Biochemist: The target is a DUF5615 domain-containing protein from Cystobacterineae: MKLLVDENLSPRLAVRLHARGLEAAHIVHLGKAGLTDPELWRLAFGRSEVVVTTNVGDFIVLARDCELHAGIIAFRVAGLSAEEQWMHLEPVVDHVLQRQLDLTNKLVEVWAVGEFSVSDLPAP

The starting minibinder is: MKKYTEEEKEELLKKLLLEYVDESEAKDERLYKESGGEELRRKQREINKKYSKKHKKLKKRLSQ

Folding the sequences together gives this model.
């Protein structure tokens, strides 16, 4: 699993993901601050990366036009510190690694620490 | 003209990432106390632009 972390999330997430042995990039650390959501989507698509974002709405629309994408992890709670962001993301990562889950065409929505859902995107 | 090994490139990029993390986290404590959030977000956008430019310069230096 490879992850692309949106500009609005802490770069500490990339550090934490690397510590778990995962390939991860933060958009600012790619030198790409200021990308629009369509530009971010195209970048993630070309790199087969899971988009990690706080604003899922635009990505749901973009995903409707794709037959195949690497997946989306979306925070549905706002105002998180860097530590809180990791606390919310870590259970998702642990679940994916433990289950060897493929996030292809999946939307993961994170509501609270340890409270997340996995659904198809686009919906069946 | 210095060529960098892949290990040297990775270390320099990692060092820059950690600087970005450190600066991003340091601003949160001070600005949160003073501004109620908007100034914090504005400062983070400035930090993001700063480190995006630093990353581009470093990549250029490390290429060829």
């Amino acid at each position: 699993m490879k992850l692309l972390v949106d500009e609005n999330l802490s770069p500490r997430l990339a550090v934490r993901l690397h510590a778990r042995g995962l390939e991860a990039a933060h958009i600012v650390h790619l030198g790409k601050a200021g990308l629009t959501d369509p530009e971010l989507w195209r970048l993630a698509f070309g790199r087969s990366e899971v988009v990690v974002t706080t604003n899922v709405g635009d990505f749901i629309v973009l995903a409707r036009d794709c037959e195949l994408h690497a997946g989306i992890i979306a925070f549905r709670v706002a105002g998180l510190s860097a530590e809180e962001q990791w606390m919310h993301l870590e259970p998702v990562v642990d679940h994916v690694l433990q289950r060897q889950l493929d996030l292809t065409n999946k939307l993961v929505e994170v509501w609270a620490v340890g409270e997340f859902s996995v659904s198809d995107l686009p919906a069946p | 003209m210095k060529k960098y090994t892949e290990e040297e490139k990775e270390e320099l990029l990692k060092k820059l990432l950690l600087e970005y993390v450190d600066e991003s986290e340091a601003k949160d404590e001070r600005l949160y106390k003073e501004s109620g959030g908007e100034e914090l977000r504005r400062k983070q956008r400035e930090i993001n632009k700063k480190y995006s430019k630093k990353h581009k310069k470093l990549k250029k230096r490390l290429s060829q």

Structural biologist: All structures and binding outcomes here come from computation, not measurement.

Biochemist: What do the binder edits Leu17Tyr, Glu25Asp, Gly36Thr and Lys56Arg do in round one?

Structural biologist: Predicted binding is about unchanged, so the start remains our template, the best design so far. Tyr17 trades leucine's contact with target Val15 for Pro11, Ala14 and His26, and Asp25 keeps the salt bridge to target Arg12. Hydrogen bonds to target His29 and Glu7 disappear elsewhere, so the effects may cancel.

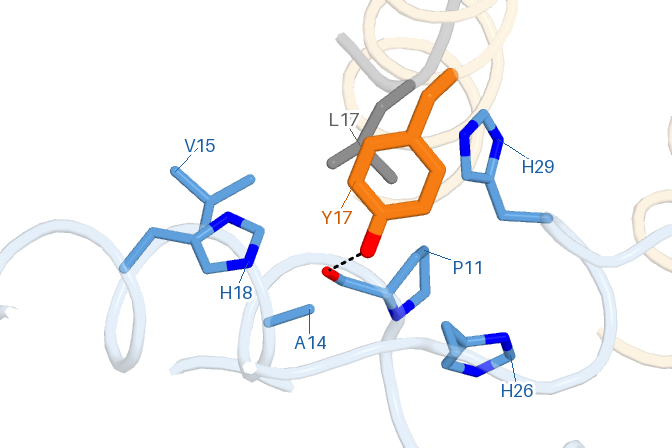
Leu17Tyr, with the old side chain gray, the new one orange, and target residues including Pro11, His26 and His29 blue. The close-ups each come from a single predicted structure, whose polar contacts are dashed; the text counts only contacts that most of the models share.

Biochemist: What about Tyr20Leu, Ser24Met, Ser52Gln and Lys56Arg?

Structural biologist: A large predicted loss. In the template, Tyr20 rests against target Pro11, His26 and Val28, while Ser52 hydrogen-bonds to the backbone of the target's Gly31–Ala33 loop. Disturbing either could be costly, but the variant has no reliable placement to inspect.

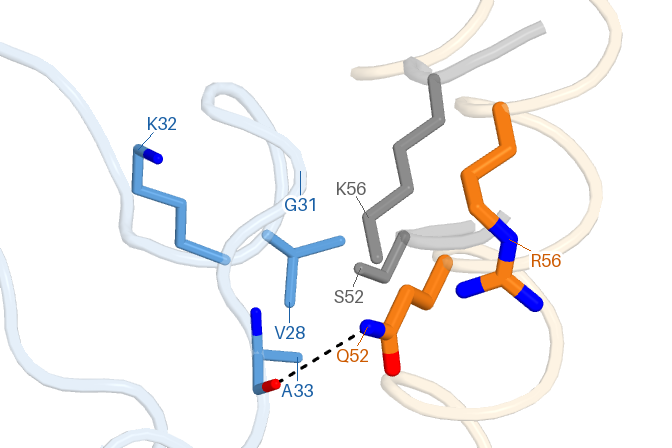
Ser52Gln and Lys56Arg beside target Val28, Gly31, Lys32 and Ala33.

Biochemist: And Leu13Lys, Tyr20Gln, Val21Glu and Glu25Phe?

Structural biologist: They bring a predicted loss, with an uncertain binding position. The binder gives up the ring and valine that cover target Pro11, along with the acid that pairs with target Arg12. No single edit can take the blame.

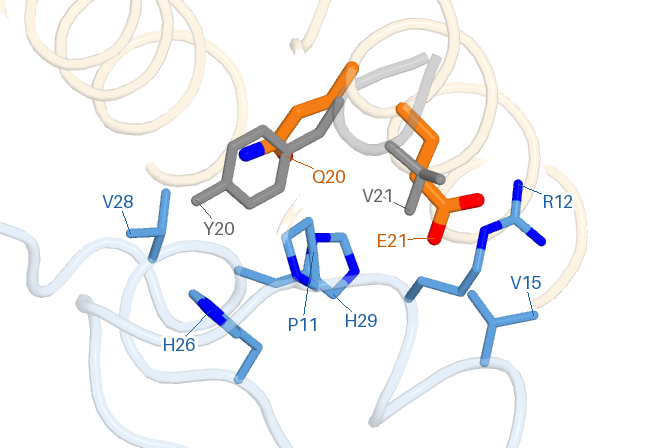
Tyr20Gln and Val21Glu, overlaid on the template's pose, near target Pro11, Arg12 and His26.

Biochemist: How does Lys59Arg fare?

Structural biologist: It gives a large predicted gain and becomes the template. Lys59, on the binder's second helix, has no lasting partner. Arginine hydrogen-bonds to the backbone of target His29 and lies against Leu30, probably helped by its longer reach and flat, hydrogen-donating tip.

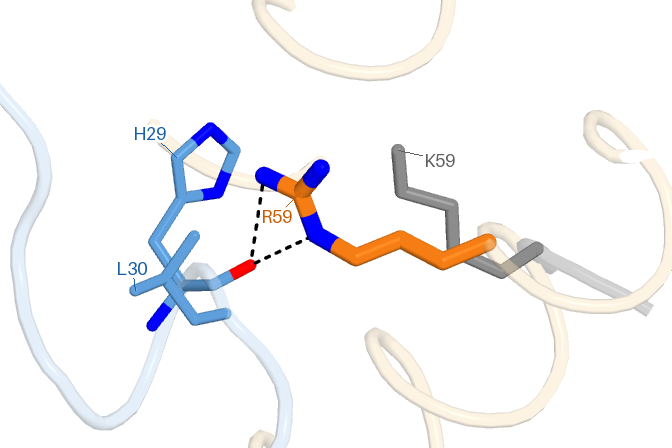
Lys59Arg beside target His29 and Leu30.

Biochemist: What happens with Tyr20Ile?

Structural biologist: The result is a large predicted loss, and the binder cannot be placed with confidence. Isoleucine is hydrophobic, but a short, branched side chain presumably cannot span target Pro11, His26 and Val28 from the first helix as the tyrosine ring does.

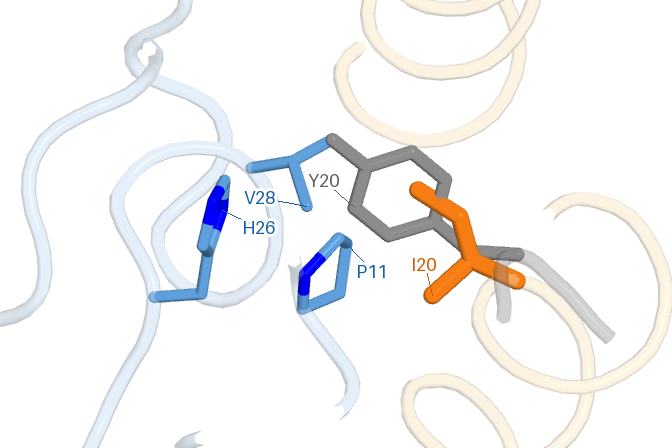
Tyr20Ile beside target Pro11, His26 and Val28.

Biochemist: And Arg59Leu?

Structural biologist: Again a large predicted loss, with no dependable pose. Leucine might still touch target Leu30, but its side chain cannot hydrogen-bond to the His29 backbone. Since lysine also does worse, neither hydrophobicity nor positive charge alone seems enough.

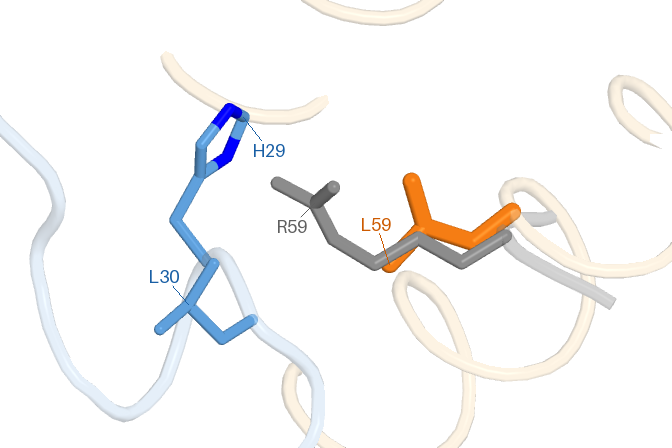
Arg59Leu beside target His29 and Leu30.

Biochemist: What does the round with His55Tyr show?

Structural biologist: A predicted loss. Binder His55 hydrogen-bonds to target His29 and the backbone of Val28. Tyrosine touches both but bonds to neither, and binder Arg59 comes off target Leu30. The smaller ring, with its nitrogens, seems better matched.

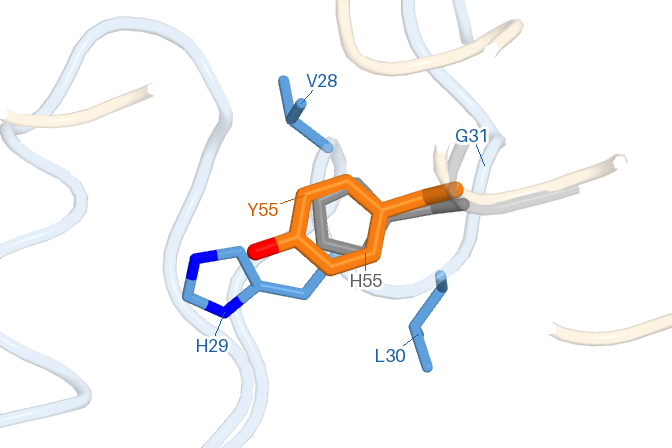
His55Tyr beside target Val28, His29, Leu30 and Gly31.

Biochemist: How about Leu17Gln, Val21Ile, Ser52Tyr and Lys56His?

Structural biologist: Together they cause a large predicted loss and leave the pose unresolved. Tyrosine may crowd the target loop that Ser52 holds, and glutamine may lose leucine's packing against target Val15 and His29, but neither effect is isolated.

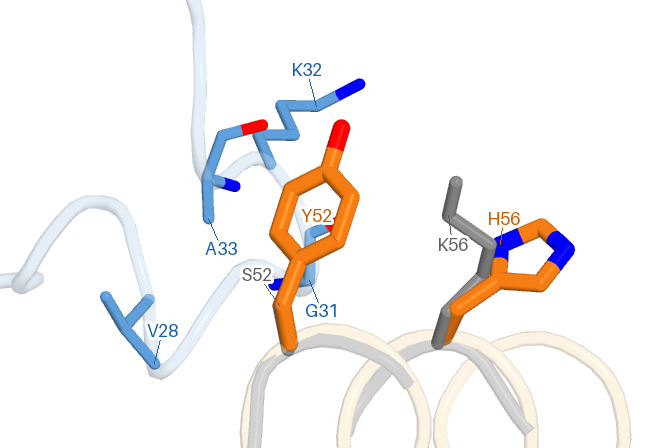
Ser52Tyr and Lys56His, overlaid on the template's pose, near target Gly31, Lys32 and Ala33.

Biochemist: And Glu25Gln?

Structural biologist: The predicted loss is large, and no trustworthy pose emerges. Glutamine is about the size of glutamate but neutral, so it cannot form the salt bridge with target Arg12. That suggests the charge itself matters.

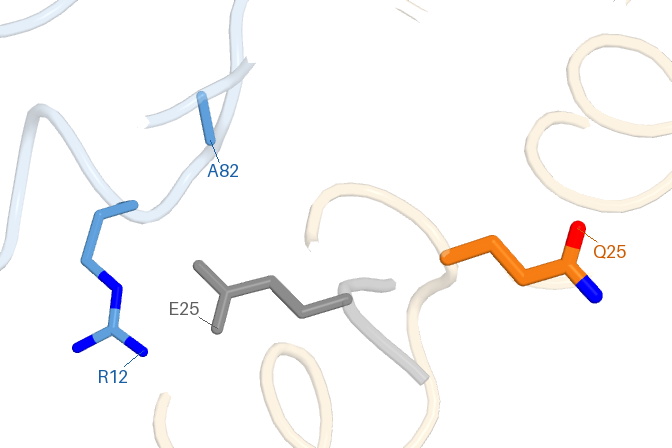
Glu25Gln, overlaid on the template's pose, near target Arg12 and Ala82.

Biochemist: What does Leu17Tyr do alone?

Structural biologist: It yields a predicted gain and joins Arg59 in the template. Tyrosine keeps leucine's contacts with target Val15 and His29, extends to Pro11, Ala14 and His26, and hydrogen-bonds to the Pro11 backbone. A broad ring with a polar tip appears to suit this patch. In round one, the accompanying edits or the different template may have masked that.

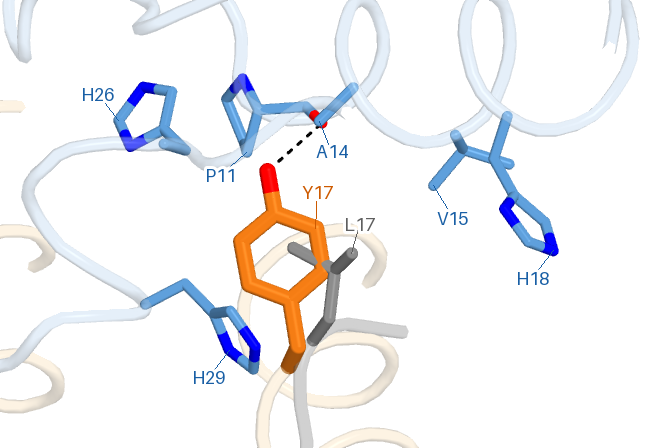
Leu17Tyr among target Pro11, Ala14, Val15, His26 and His29.

Biochemist: What comes of Ser24Asn, Glu25Asp, His55Tyr and Ser63Glu?

Structural biologist: A large predicted loss. Asn24 and Asp25 retain their target partners, Pro11 and Arg12, and Glu63 has none. Tyr55 again lacks the bond to target Val28, while binder Tyr17 shifts off target Pro11, Ala14 and His26. His55Tyr probably contributes, given its effect alone.

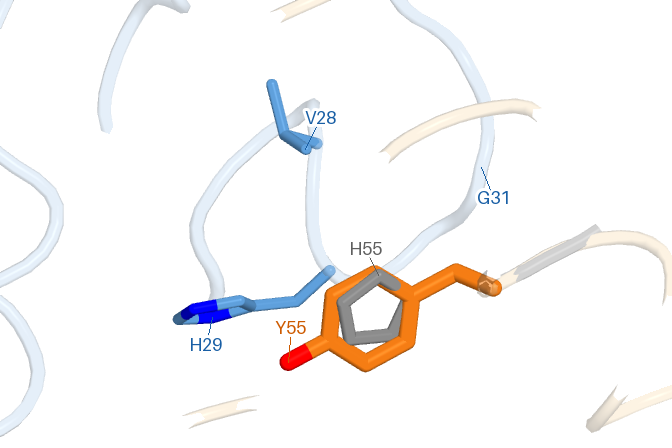
His55Tyr beside target Val28, His29 and Gly31.

Biochemist: And Ser52Pro?

Structural biologist: That edit produces a large predicted loss. Proline still sits against target Gly31, Lys32 and Ala33, but cannot donate serine's hydrogen bonds to their backbone. It may also distort the second helix, as binder His55 and Arg59 both lose contacts.

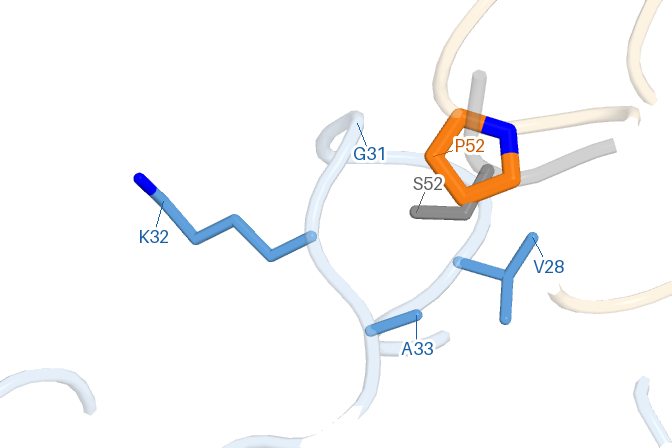
Ser52Pro beside target Val28, Gly31, Lys32 and Ala33.

Biochemist: What is the effect of Tyr32Arg?

Structural biologist: Predicted binding stays level, and the template stands. Tyrosine makes no steady contact, whereas arginine reaches target Ser81 and hydrogen-bonds to the Gly79 backbone. The contacts don't explain why this brings no benefit.

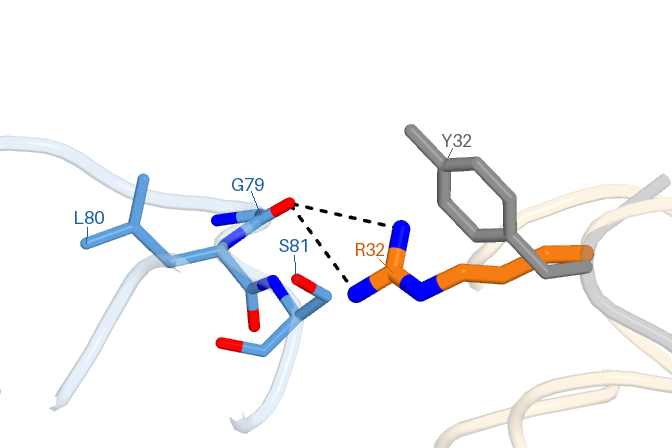
Tyr32Arg beside target Gly79, Leu80 and Ser81.

Biochemist: And Lys56Arg by itself?

Structural biologist: There is essentially no predicted change, so the edit is not kept. Packing against target Gly31 gives way to a hydrogen bond with its backbone, apparently an even trade.

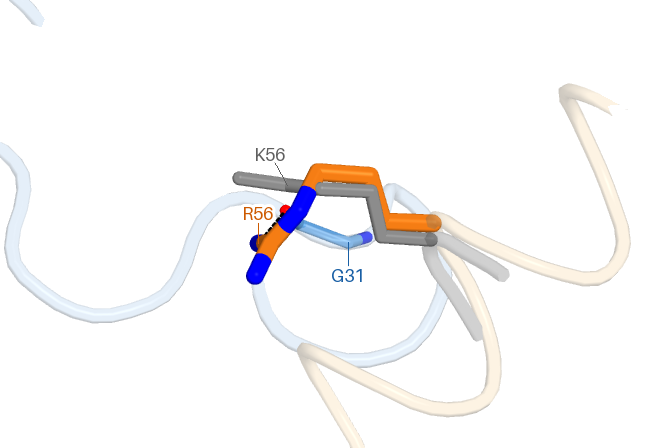
Lys56Arg beside target Gly31.

Biochemist: How do Asp28Glu, His55Phe, Lys56Arg and Arg59Val fare?

Structural biologist: This round ends in a predicted loss. Glu28 newly reaches target Ser81 and Ala82, but Phe55 cannot hydrogen-bond to target Val28, and Val59 drops arginine's contacts with target His29 and Leu30. Since Lys56Arg is neutral alone, positions 55 and 59 are the likeliest causes.

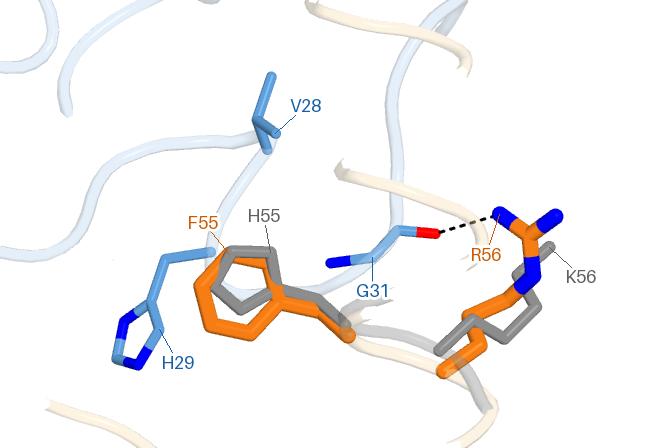
His55Phe and Lys56Arg beside target Val28, His29 and Gly31.

Biochemist: What about Leu13Tyr, Tyr17His, Leu18Pro and Asp22Tyr?

Structural biologist: A large loss is predicted, with the binder's placement unclear. Histidine may fall short of Tyr17's bond to target Pro11, and proline may kink the first helix, though the edits cannot be separated.

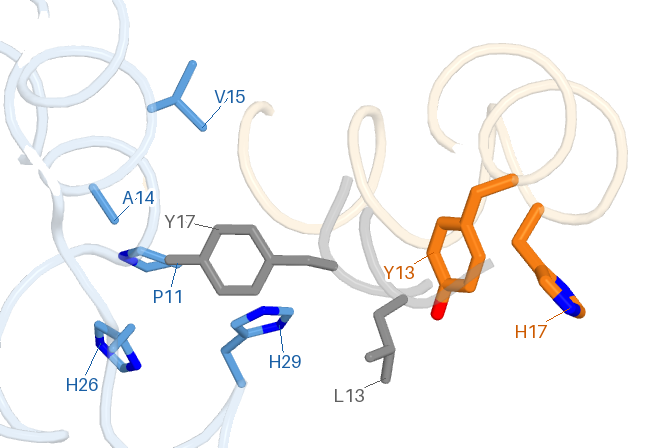
Tyr17His and Leu13Tyr, overlaid on the template's pose, near target Pro11, Val15 and His29.

Biochemist: And Leu18Tyr, Lys27Ala, Asp28Glu and Tyr32Arg?

Structural biologist: They give a predicted gain and all enter the template. Tyr18 rests on target Val15, which leucine only grazes. Binder positions 28 and 32, previously unengaged, both meet target Ser81, with Glu28 hydrogen-bonding to the backbone of target Ala82 and Arg32 forming a salt bridge with target Glu84. Ala27 has no steady partner. The wider interface plausibly helps, but the credit belongs to the set, particularly as Tyr32Arg alone is neutral.

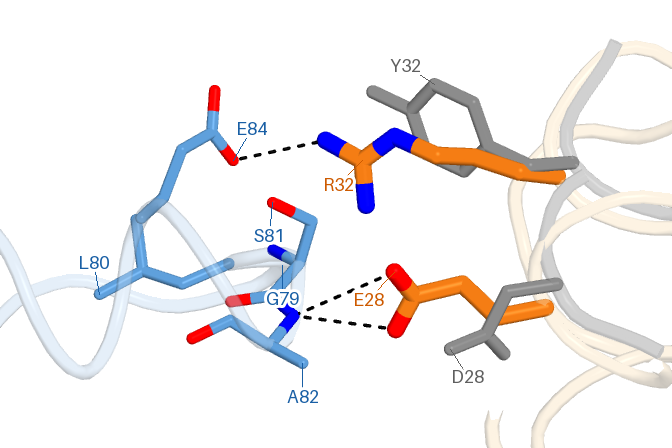
Tyr32Arg and Asp28Glu near target Ser81, Ala82 and Glu84.

Biochemist: Which design is best overall?

Structural biologist: The one carrying Leu17Tyr, Leu18Tyr, Lys27Ala, Asp28Glu, Tyr32Arg and Lys59Arg, with a confidently modelled interface and a large predicted gain over the start: MKKYTEEEKEELLKKLYYEYVDESEAAEERLRKESGGEELRRKQREINKKYSKKHKKLRKRLSQ

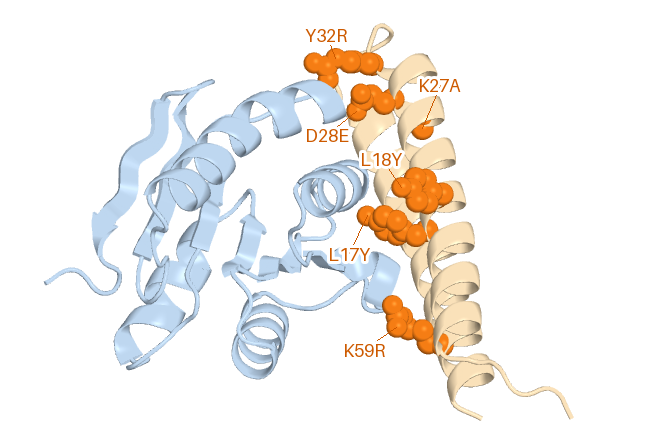
The final complex, with the target pale blue, the binder pale orange, and side chains that differ from the start as orange spheres.

Biochemist: So what does this target want from a binder?

Structural biologist: On the first helix, the predictions favor tyrosines at 17 and 20 around target Pro11 and His26, and an acid at 25 facing target Arg12. Tyr18, Glu28 and Arg32 are favored as part of a group, adding contact with target Val15, Ser81, Ala82 and Glu84.

On the second helix, they favor side chains that hydrogen-bond to the target's backbone from Val28 to Ala33: a small serine at 52, histidine at 55 and arginine at 59.

They argue against removing the ring at 20, neutralizing 25, placing proline or probably anything bulky at 52, and exchanging the hydrogen bonds at 55 or 59 for packing alone.